How does a binder grip a helical surface where greasy leucines lie among negatively charged glutamates? Covering nonpolar side chains is generally favorable, but burying charges without partners is costly. This site, on a Clostridium bacteriocin immunity protein, poses that problem to a nanobody.

Target: MKREKISIEEQAELLLNEFKEMYEPKNKIIDEIILKEQNNLSKGEIPQVVLKHVVVAIYRVVFIEKVTVGDSAYKLLQRMDKLSRSNGWLPFGIVNPF

Starting nanobody: EVQLVESGGGLVKPGGSLRLSCAASGFSVSGFIMAWFRQAPGKEREFVSKIRPRGSTEYADSVKGRFTISRDNAKNSLYLQMNSLRAEDTAVYYCARGSLLQRGDYGIWGQGTLVTVSS

Modelled complex:
Amino acid sequence: MKREKISIEEQAELLLNEFKEMYEPKNKIIDEIILKEQNNLSKGEIPQVVLKHVVVAIYRVVFIEKVTVGDSAYKLLQRMDKLSRSNGWLPFGIVNPF
Amino acid sequence: EVQLVESGGGLVKPGGSLRLSCAASGFSVSGFIMAWFRQAPGKEREFVSKIRPRGSTEYADSVKGRFTISRDNAKNSLYLQMNSLRAEDTAVYYCARGSLLQRGDYGIWGQGTLVTVSS
Repeated sequence: MKREKISIEEQAELLLNEFKEMYEPKNKIIDEIILKEQNNLSKGEIPQVVLKHVVVAIYRVVFIEKVTVGDSAYKLLQRMDKLSRSNGWLPFGIVNPF
Repeated sequence: EVQLVESGGGLVKPGGSLRLSCAASGFSVSGFIMAWFRQAPGKEREFVSKIRPRGSTEYADSVKGRFTISRDNAKNSLYLQMNSLRAEDTAVYYCARGSLLQRGDYGIWGQGTLVTVSS
């Protein structure tokens, strides 16, 4: 079975959906952040921008409210953060130098 | 609680048709990659078909042209229409939901529904 590459927009959509389901304990402010940015994504906002807004806003809630989102959801945030910094391709034959 | 429950399996003659259903609860099927897999006795579980949130579909070569994946967002359900069934389609069919925690993994599975294609 081959894994087919999905667009950055689809990846962002899936990350937001899975995060919203998975994070615990549930938090009204975090739910509102996710719903707002899900809506922005559906309206055609740039996926990287949407994900950056989510990551920044959720980390602020975690810091201010002294809450957690849980280990698995935290991994999804890390993936959102990484994707928010992607440029979609590496220029001029440079393969991911990490 | 997130659950997937398959139904619609049964005994069918070669050349016949059968429609499998997968009822989802605890999440919206429209928001995830949803897939069908199958496992025949003594074989590894194999991919059958998937549908992405934006509606694009993919099929294993062995079922292209015969099977159609679809979903009904209002009923929160996933379907597999199986036509021109063959003996080699005999298997337990599983509904699955994709997860991005590990690339290409499916994190939620149903219990399966048995499809037997026999004279």

Nothing here is measured; all structures and outcomes are computed predictions. Numbering is sequential along each chain, not an antibody scheme. Each trial makes replacements in the baseline, the best binder so far.

## Trial 1: Position 58

If E58→R goes into the binder, is the complex more or less stable?

Result: Predicted to be about equally stable. In CDR2, E58 sits near the like-charged target E4. Arginine forms a salt bridge there, as does binder K50, yet the improved pairing brings no clear gain. The baseline stays.

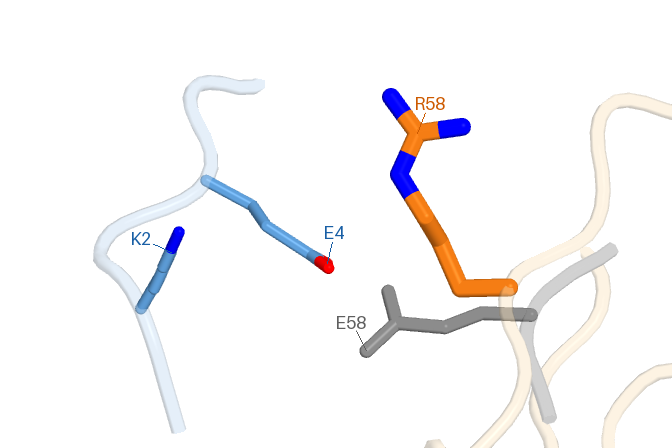
E58→R beside target K2 and E4, with the old side chain gray, the new one orange and target residues blue. The close-ups each come from a single predicted structure, whose polar contacts are dashed; a bond that most other predictions lack is treated as absent in the text.

## Trial 2: Position 103

What happens to binding with R103→F?

Result: Predicted binding is roughly unchanged. This CDR3 arginine only grazes target R3 and R79, and phenylalanine finds no lasting contact, so little seems at stake. The baseline stays.

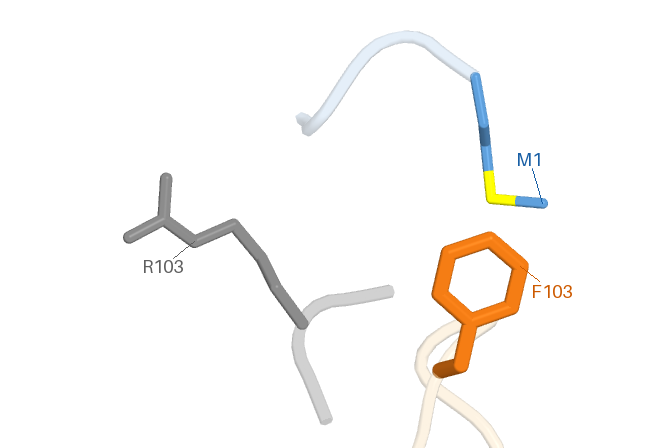
R103→F with target M1, the old binder overlaid on the new pose.

## Trial 3: Positions 27, 97 and 101

What would you expect F27→R, R97→N and L101→I to do to binding?

Result: Probably weaken it. In the baseline, F27 brushes target E21, R97 forms a salt bridge with it, and L101 rests against target M22, S72 and L76. The variant cannot be placed reliably and is dropped. Disturbing either CDR3 contact could explain this.

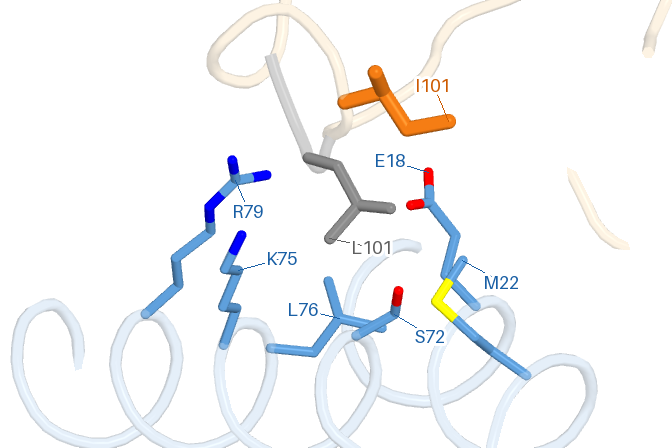
L101→I with target E18, M22, S72, K75, L76 and R79.

## Trial 4: Positions 52, 100 and 102

With R52→G, L100→F and Q102→L, is the complex more or less stable?

Result: About equally stable, as modelled. Glycine gives up contacts with target E4 and I6. Phenylalanine keeps leucine's hold on target L14 and L15 and adds packing against Q11 and R79, while binder position 102 remains unengaged. Losses and gains may cancel. The baseline stays.

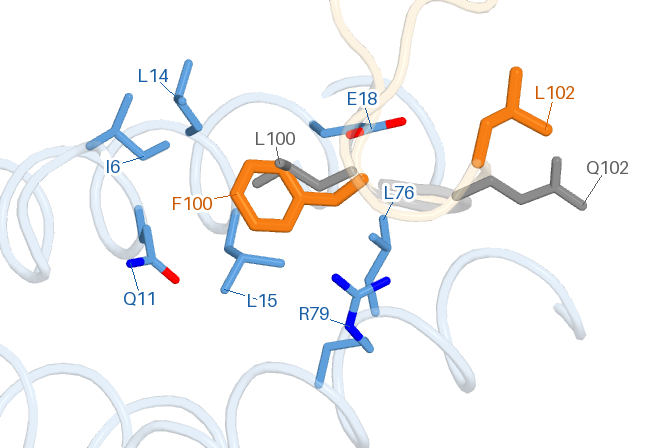
L100→F and Q102→L with target residues including Q11, L14, L15 and R79.

## Trial 5: Positions 31, 101 and 105

How does binding respond to G31→H, L101→Y and D105→T?

Result: It is predicted to weaken, and no dependable pose emerges. Threonine cannot reproduce aspartate's salt bridge to target R3, tyrosine may crowd target M22 and L76, and histidine could disturb a backbone hydrogen bond to target N17. No cause is isolated, and all are dropped.

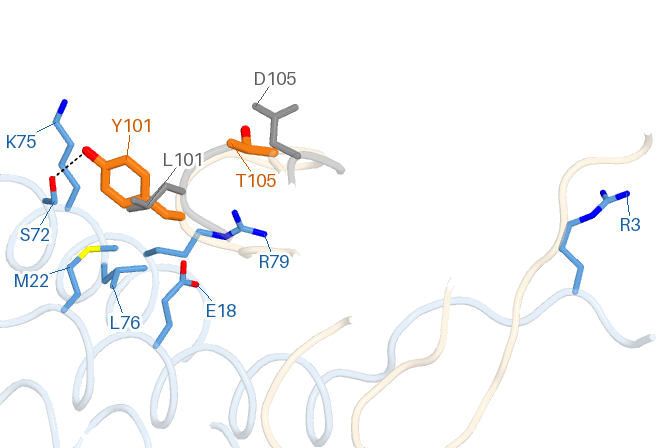
L101→Y and D105→T with target residues including R3, M22, S72 and L76.

## Trial 6: Positions 97 and 99

What should R97→K and S99→D do to binding strength, if anything?

Result: Probably weaken it. Binder R97 pairs with target E21, and binder S99 hydrogen-bonds to target E18. Aspartate may repel E18, and lysine has less reach than arginine, but the variant's placement is too uncertain to tell. Neither is kept.

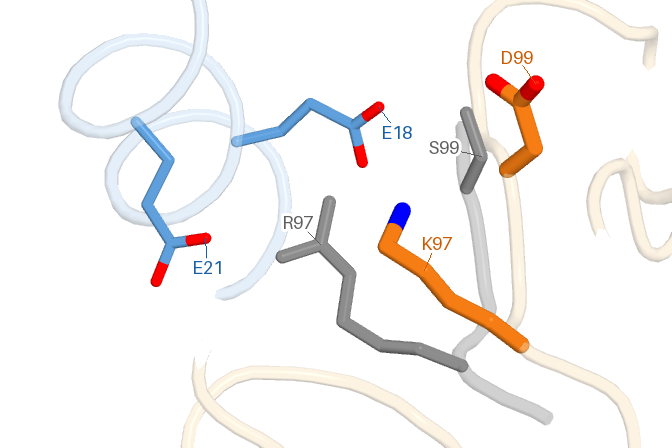
R97→K and S99→D with target E18 and E21.

## Trial 7: Positions 97 and 100

Do R97→K and L100→N make the complex more or less stable?

Result: Less stable, by prediction, with no trustworthy pose. Short, polar asparagine may cover target L14 and L15 poorly. However, every variant replacing binder R97 also fares worse, so its bridge to target E21 is another suspect. The baseline stays.

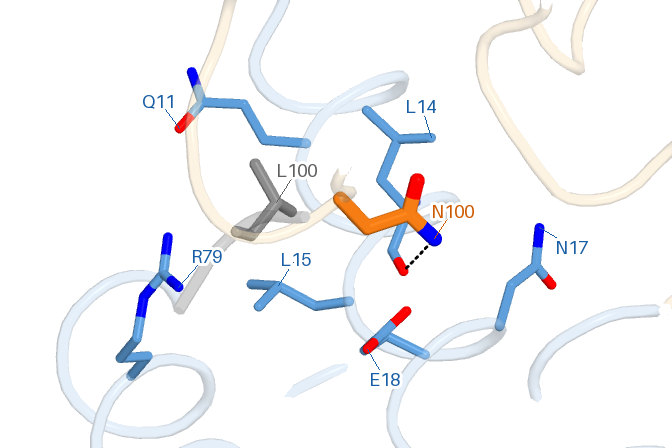
L100→N with target Q11, L14, L15, N17, E18 and R79.

## Trial 8: Positions 31, 53 and 103

What happens to binding if we take G31→N, P53→L and R103→F?

Result: Predicted binding improves, and all three enter the baseline. In CDR2, proline touches target L14; leucine also reaches E10 and E13. Unlike proline it has a backbone NH, and a backbone hydrogen bond to target E10 appears. In CDR1, asparagine keeps the backbone bond to target N17 and adds packing. These two replacements probably supply the gain, since R103→F alone changes little.

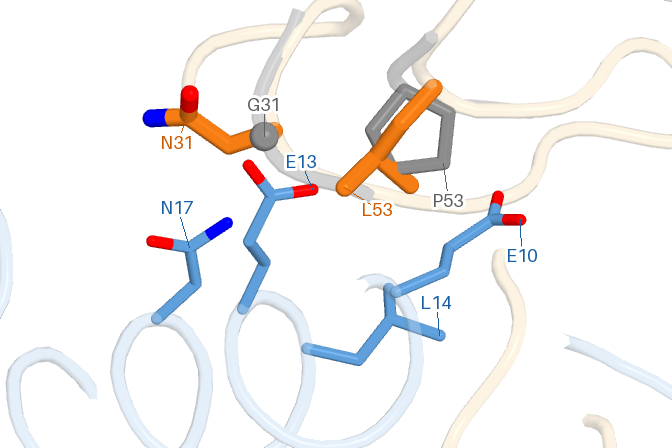
P53→L and G31→N with target E10, E13, L14 and N17.

## Trial 9: Positions 28, 29 and 32

How would you expect S28→T, V29→L and F32→R to affect binding?

Result: They probably weaken it. In CDR1, threonine gains hydrogen bonds to target E21, leucine makes no lasting contact, and arginine trades aromatic packing for a salt bridge to target E18. The binder shifts, losing hydrogen bonds to target N17 and K5, which may outweigh the gains. None is kept.

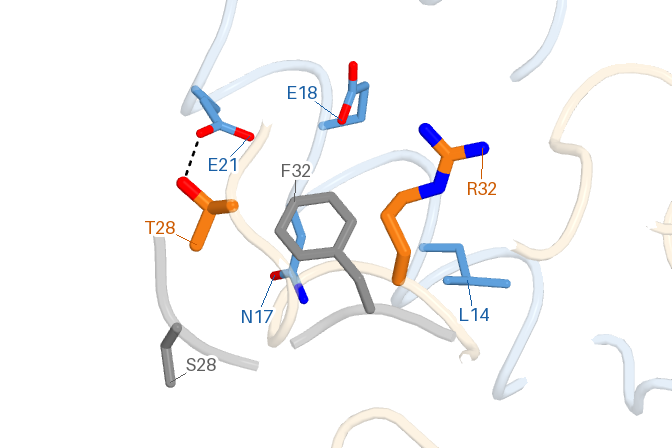
F32→R and S28→T with target L14, N17, E18 and E21.

## Trial 10: Positions 27, 52 and 104

If F27→S, R52→A and G104→L go in, does the complex gain or lose stability?

Result: Computed stability is about the same. Alanine surrenders arginine's salt bridge to target E10 and contacts with K5 and I6. Serine hydrogen-bonds to target E21, and binder R97 gains a bridge to target E18, perhaps compensating. Leucine finds no steady partner. The baseline stays.

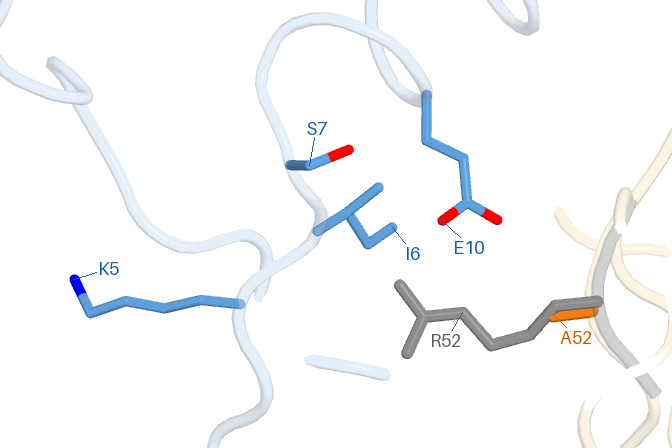
R52→A with target K5, I6, S7 and E10.

## Trial 11: Position 33

What becomes of binding with I33→L?

Result: It is predicted to get far weaker. This CDR1 isoleucine lies against target I6 and L14, and with leucine no reliable pose remains. The two are isomers that branch at different carbons, suggesting that exact shape matters here. The baseline keeps isoleucine.

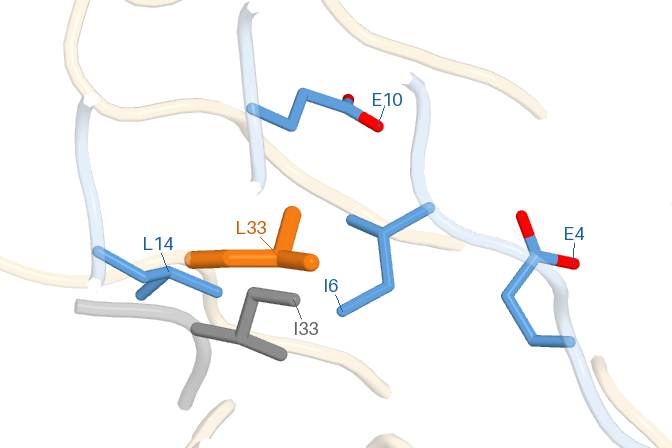
I33→L with target E4, I6, E10 and L14.

## Trial 12: Position 56

What do you expect S56→R to do to binding strength?

Result: Probably strengthen it, so arginine joins the baseline. This CDR2 serine has no lasting contact, and arginine only brushes target E4, while binder R52 loses its hydrogen bond to target K5. Attraction to the acidic surface may help, but the contacts do not explain the gain.

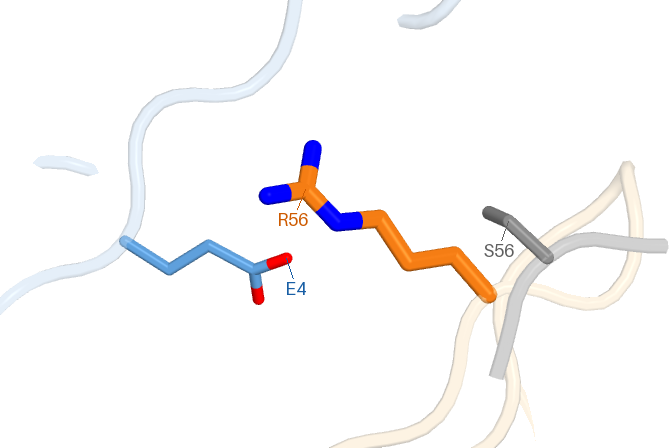
S56→R with target E4.

## Trial 13: Positions 98 and 100

Is the complex more or less stable with G98→E and L100→V?

Result: Less stable, as modelled. Valine still covers target L14 and L15 but lacks leucine's backbone hydrogen bonds to target E18 and R79. Binder S99 and L101 lose contacts with target E18 and M22, respectively. The new glutamate finds no partner and may unsettle CDR3. Both are dropped.

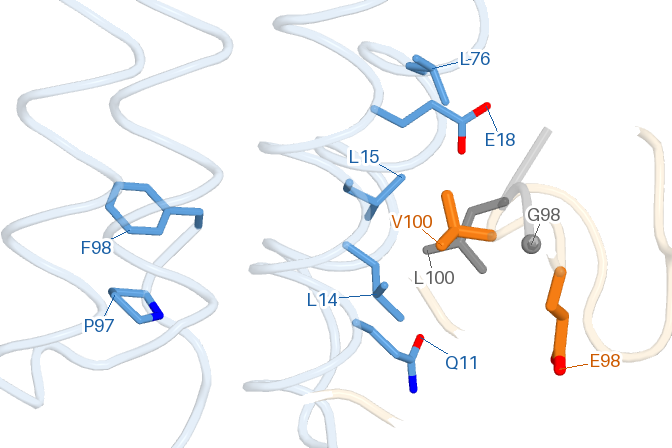
L100→V and G98→E with target residues including Q11, L14, L15 and E18.

## Trial 14: Positions 99, 100 and 103

What happens to binding with S99→T, L100→V and F103→K?

Result: Little predicted change. Threonine's hydroxyl preserves the hydrogen bond to target E18, valine keeps a backbone bond to it, and lysine sits near the like-charged target R3. Valine's tolerance here points toward G98→E as the previous trial's problem, without proving it. The baseline stays.

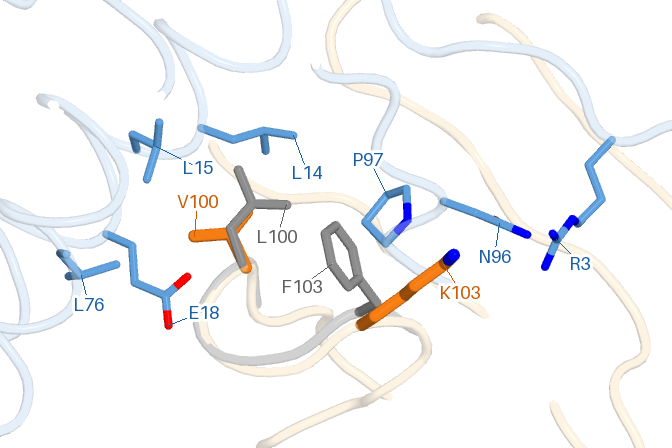
L100→V and F103→K with target residues including R3, L14, L15 and E18.

## Trial 15: Positions 31 and 100

What would N31→L and L100→Q do to binding, if anything?

Result: Probably strengthen it, and both are carried forward. Leucine retains asparagine's contacts with target N17. Glutamine gives up packing against target Q11 and F98 but still covers L14 and L15 and keeps its backbone bonds. Its nonpolar stem and polar tip may suit this mixed surface, though the contacts neither explain the gain nor assign the credit.

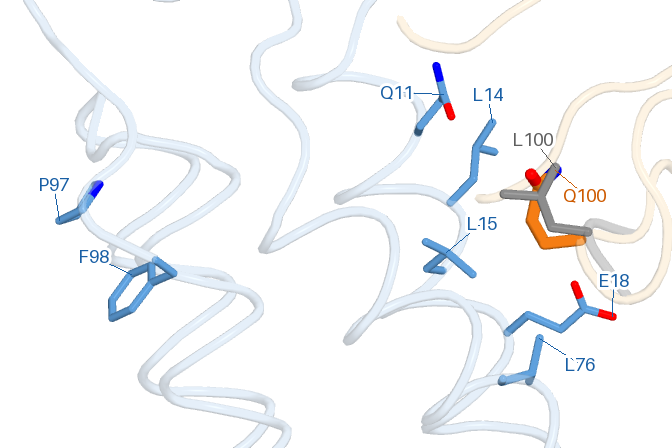
L100→Q with target residues including Q11, L14, L15, E18 and F98.

## Trial 16: Position 58

If E58→R goes into this baseline, is the complex more or less stable?

Result: Again predicted to be about equally stable. Glutamate skims target R3 and E4, whereas arginine lies against target K2 and E4 and hydrogen-bonds to K2's backbone. Binder K50 again pairs with target E4. These flexible loop contacts may be worth little, and the baseline stays.

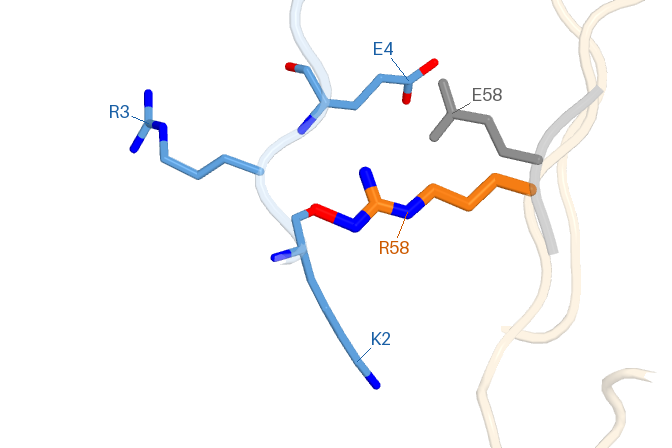
E58→R with target K2, R3 and E4.

## What this target wants

The best design, from trial 15, carries G31→L, P53→L, S56→R, L100→Q and R103→F, and is predicted to be far better than the start.

Final nanobody: EVQLVESGGGLVKPGGSLRLSCAASGFSVSLFIMAWFRQAPGKEREFVSKIRLRGRTEYADSVKGRFTISRDNAKNSLYLQMNSLRAEDTAVYYCARGSQLQFGDYGIWGQGTLVTVSS

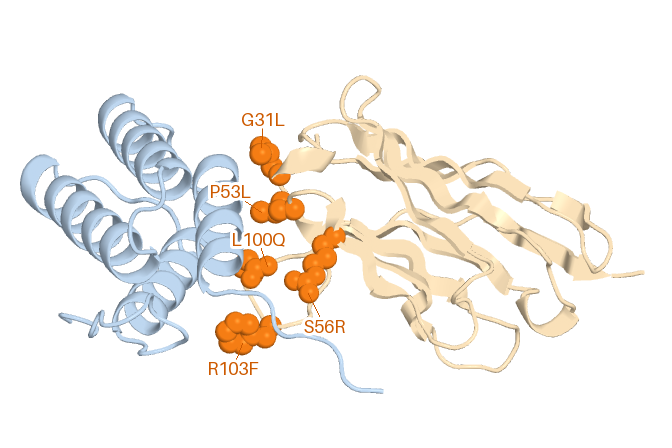
The final complex, target pale blue and binder pale orange, with side chains that differ from the start as orange spheres.

The predictions favor close nonpolar packing: binder I33 and L53 on target L14, F32 against target E18, and L101 on target M22 and L76. Binder position 100 accepts several side chains that cover target L14 and L15, ideally with backbone bonds to E18 and R79. Glutamine there, together with leucine at 31 against target N17, fares best.

Around this packing, they favor partners for the glutamates: binder R54, R56 and R97 bridge to target E13, E4 and E21 in the final model, and a hydroxyl at binder position 99 meets target E18. Binder R52 appears replaceable, and positions 58 and 103 seem to matter little.

The clearest replacement to avoid is I33→L. Combined replacements also caution, less firmly, against changing binder F32, R97 or L101, or placing acidic side chains at 98 or 99.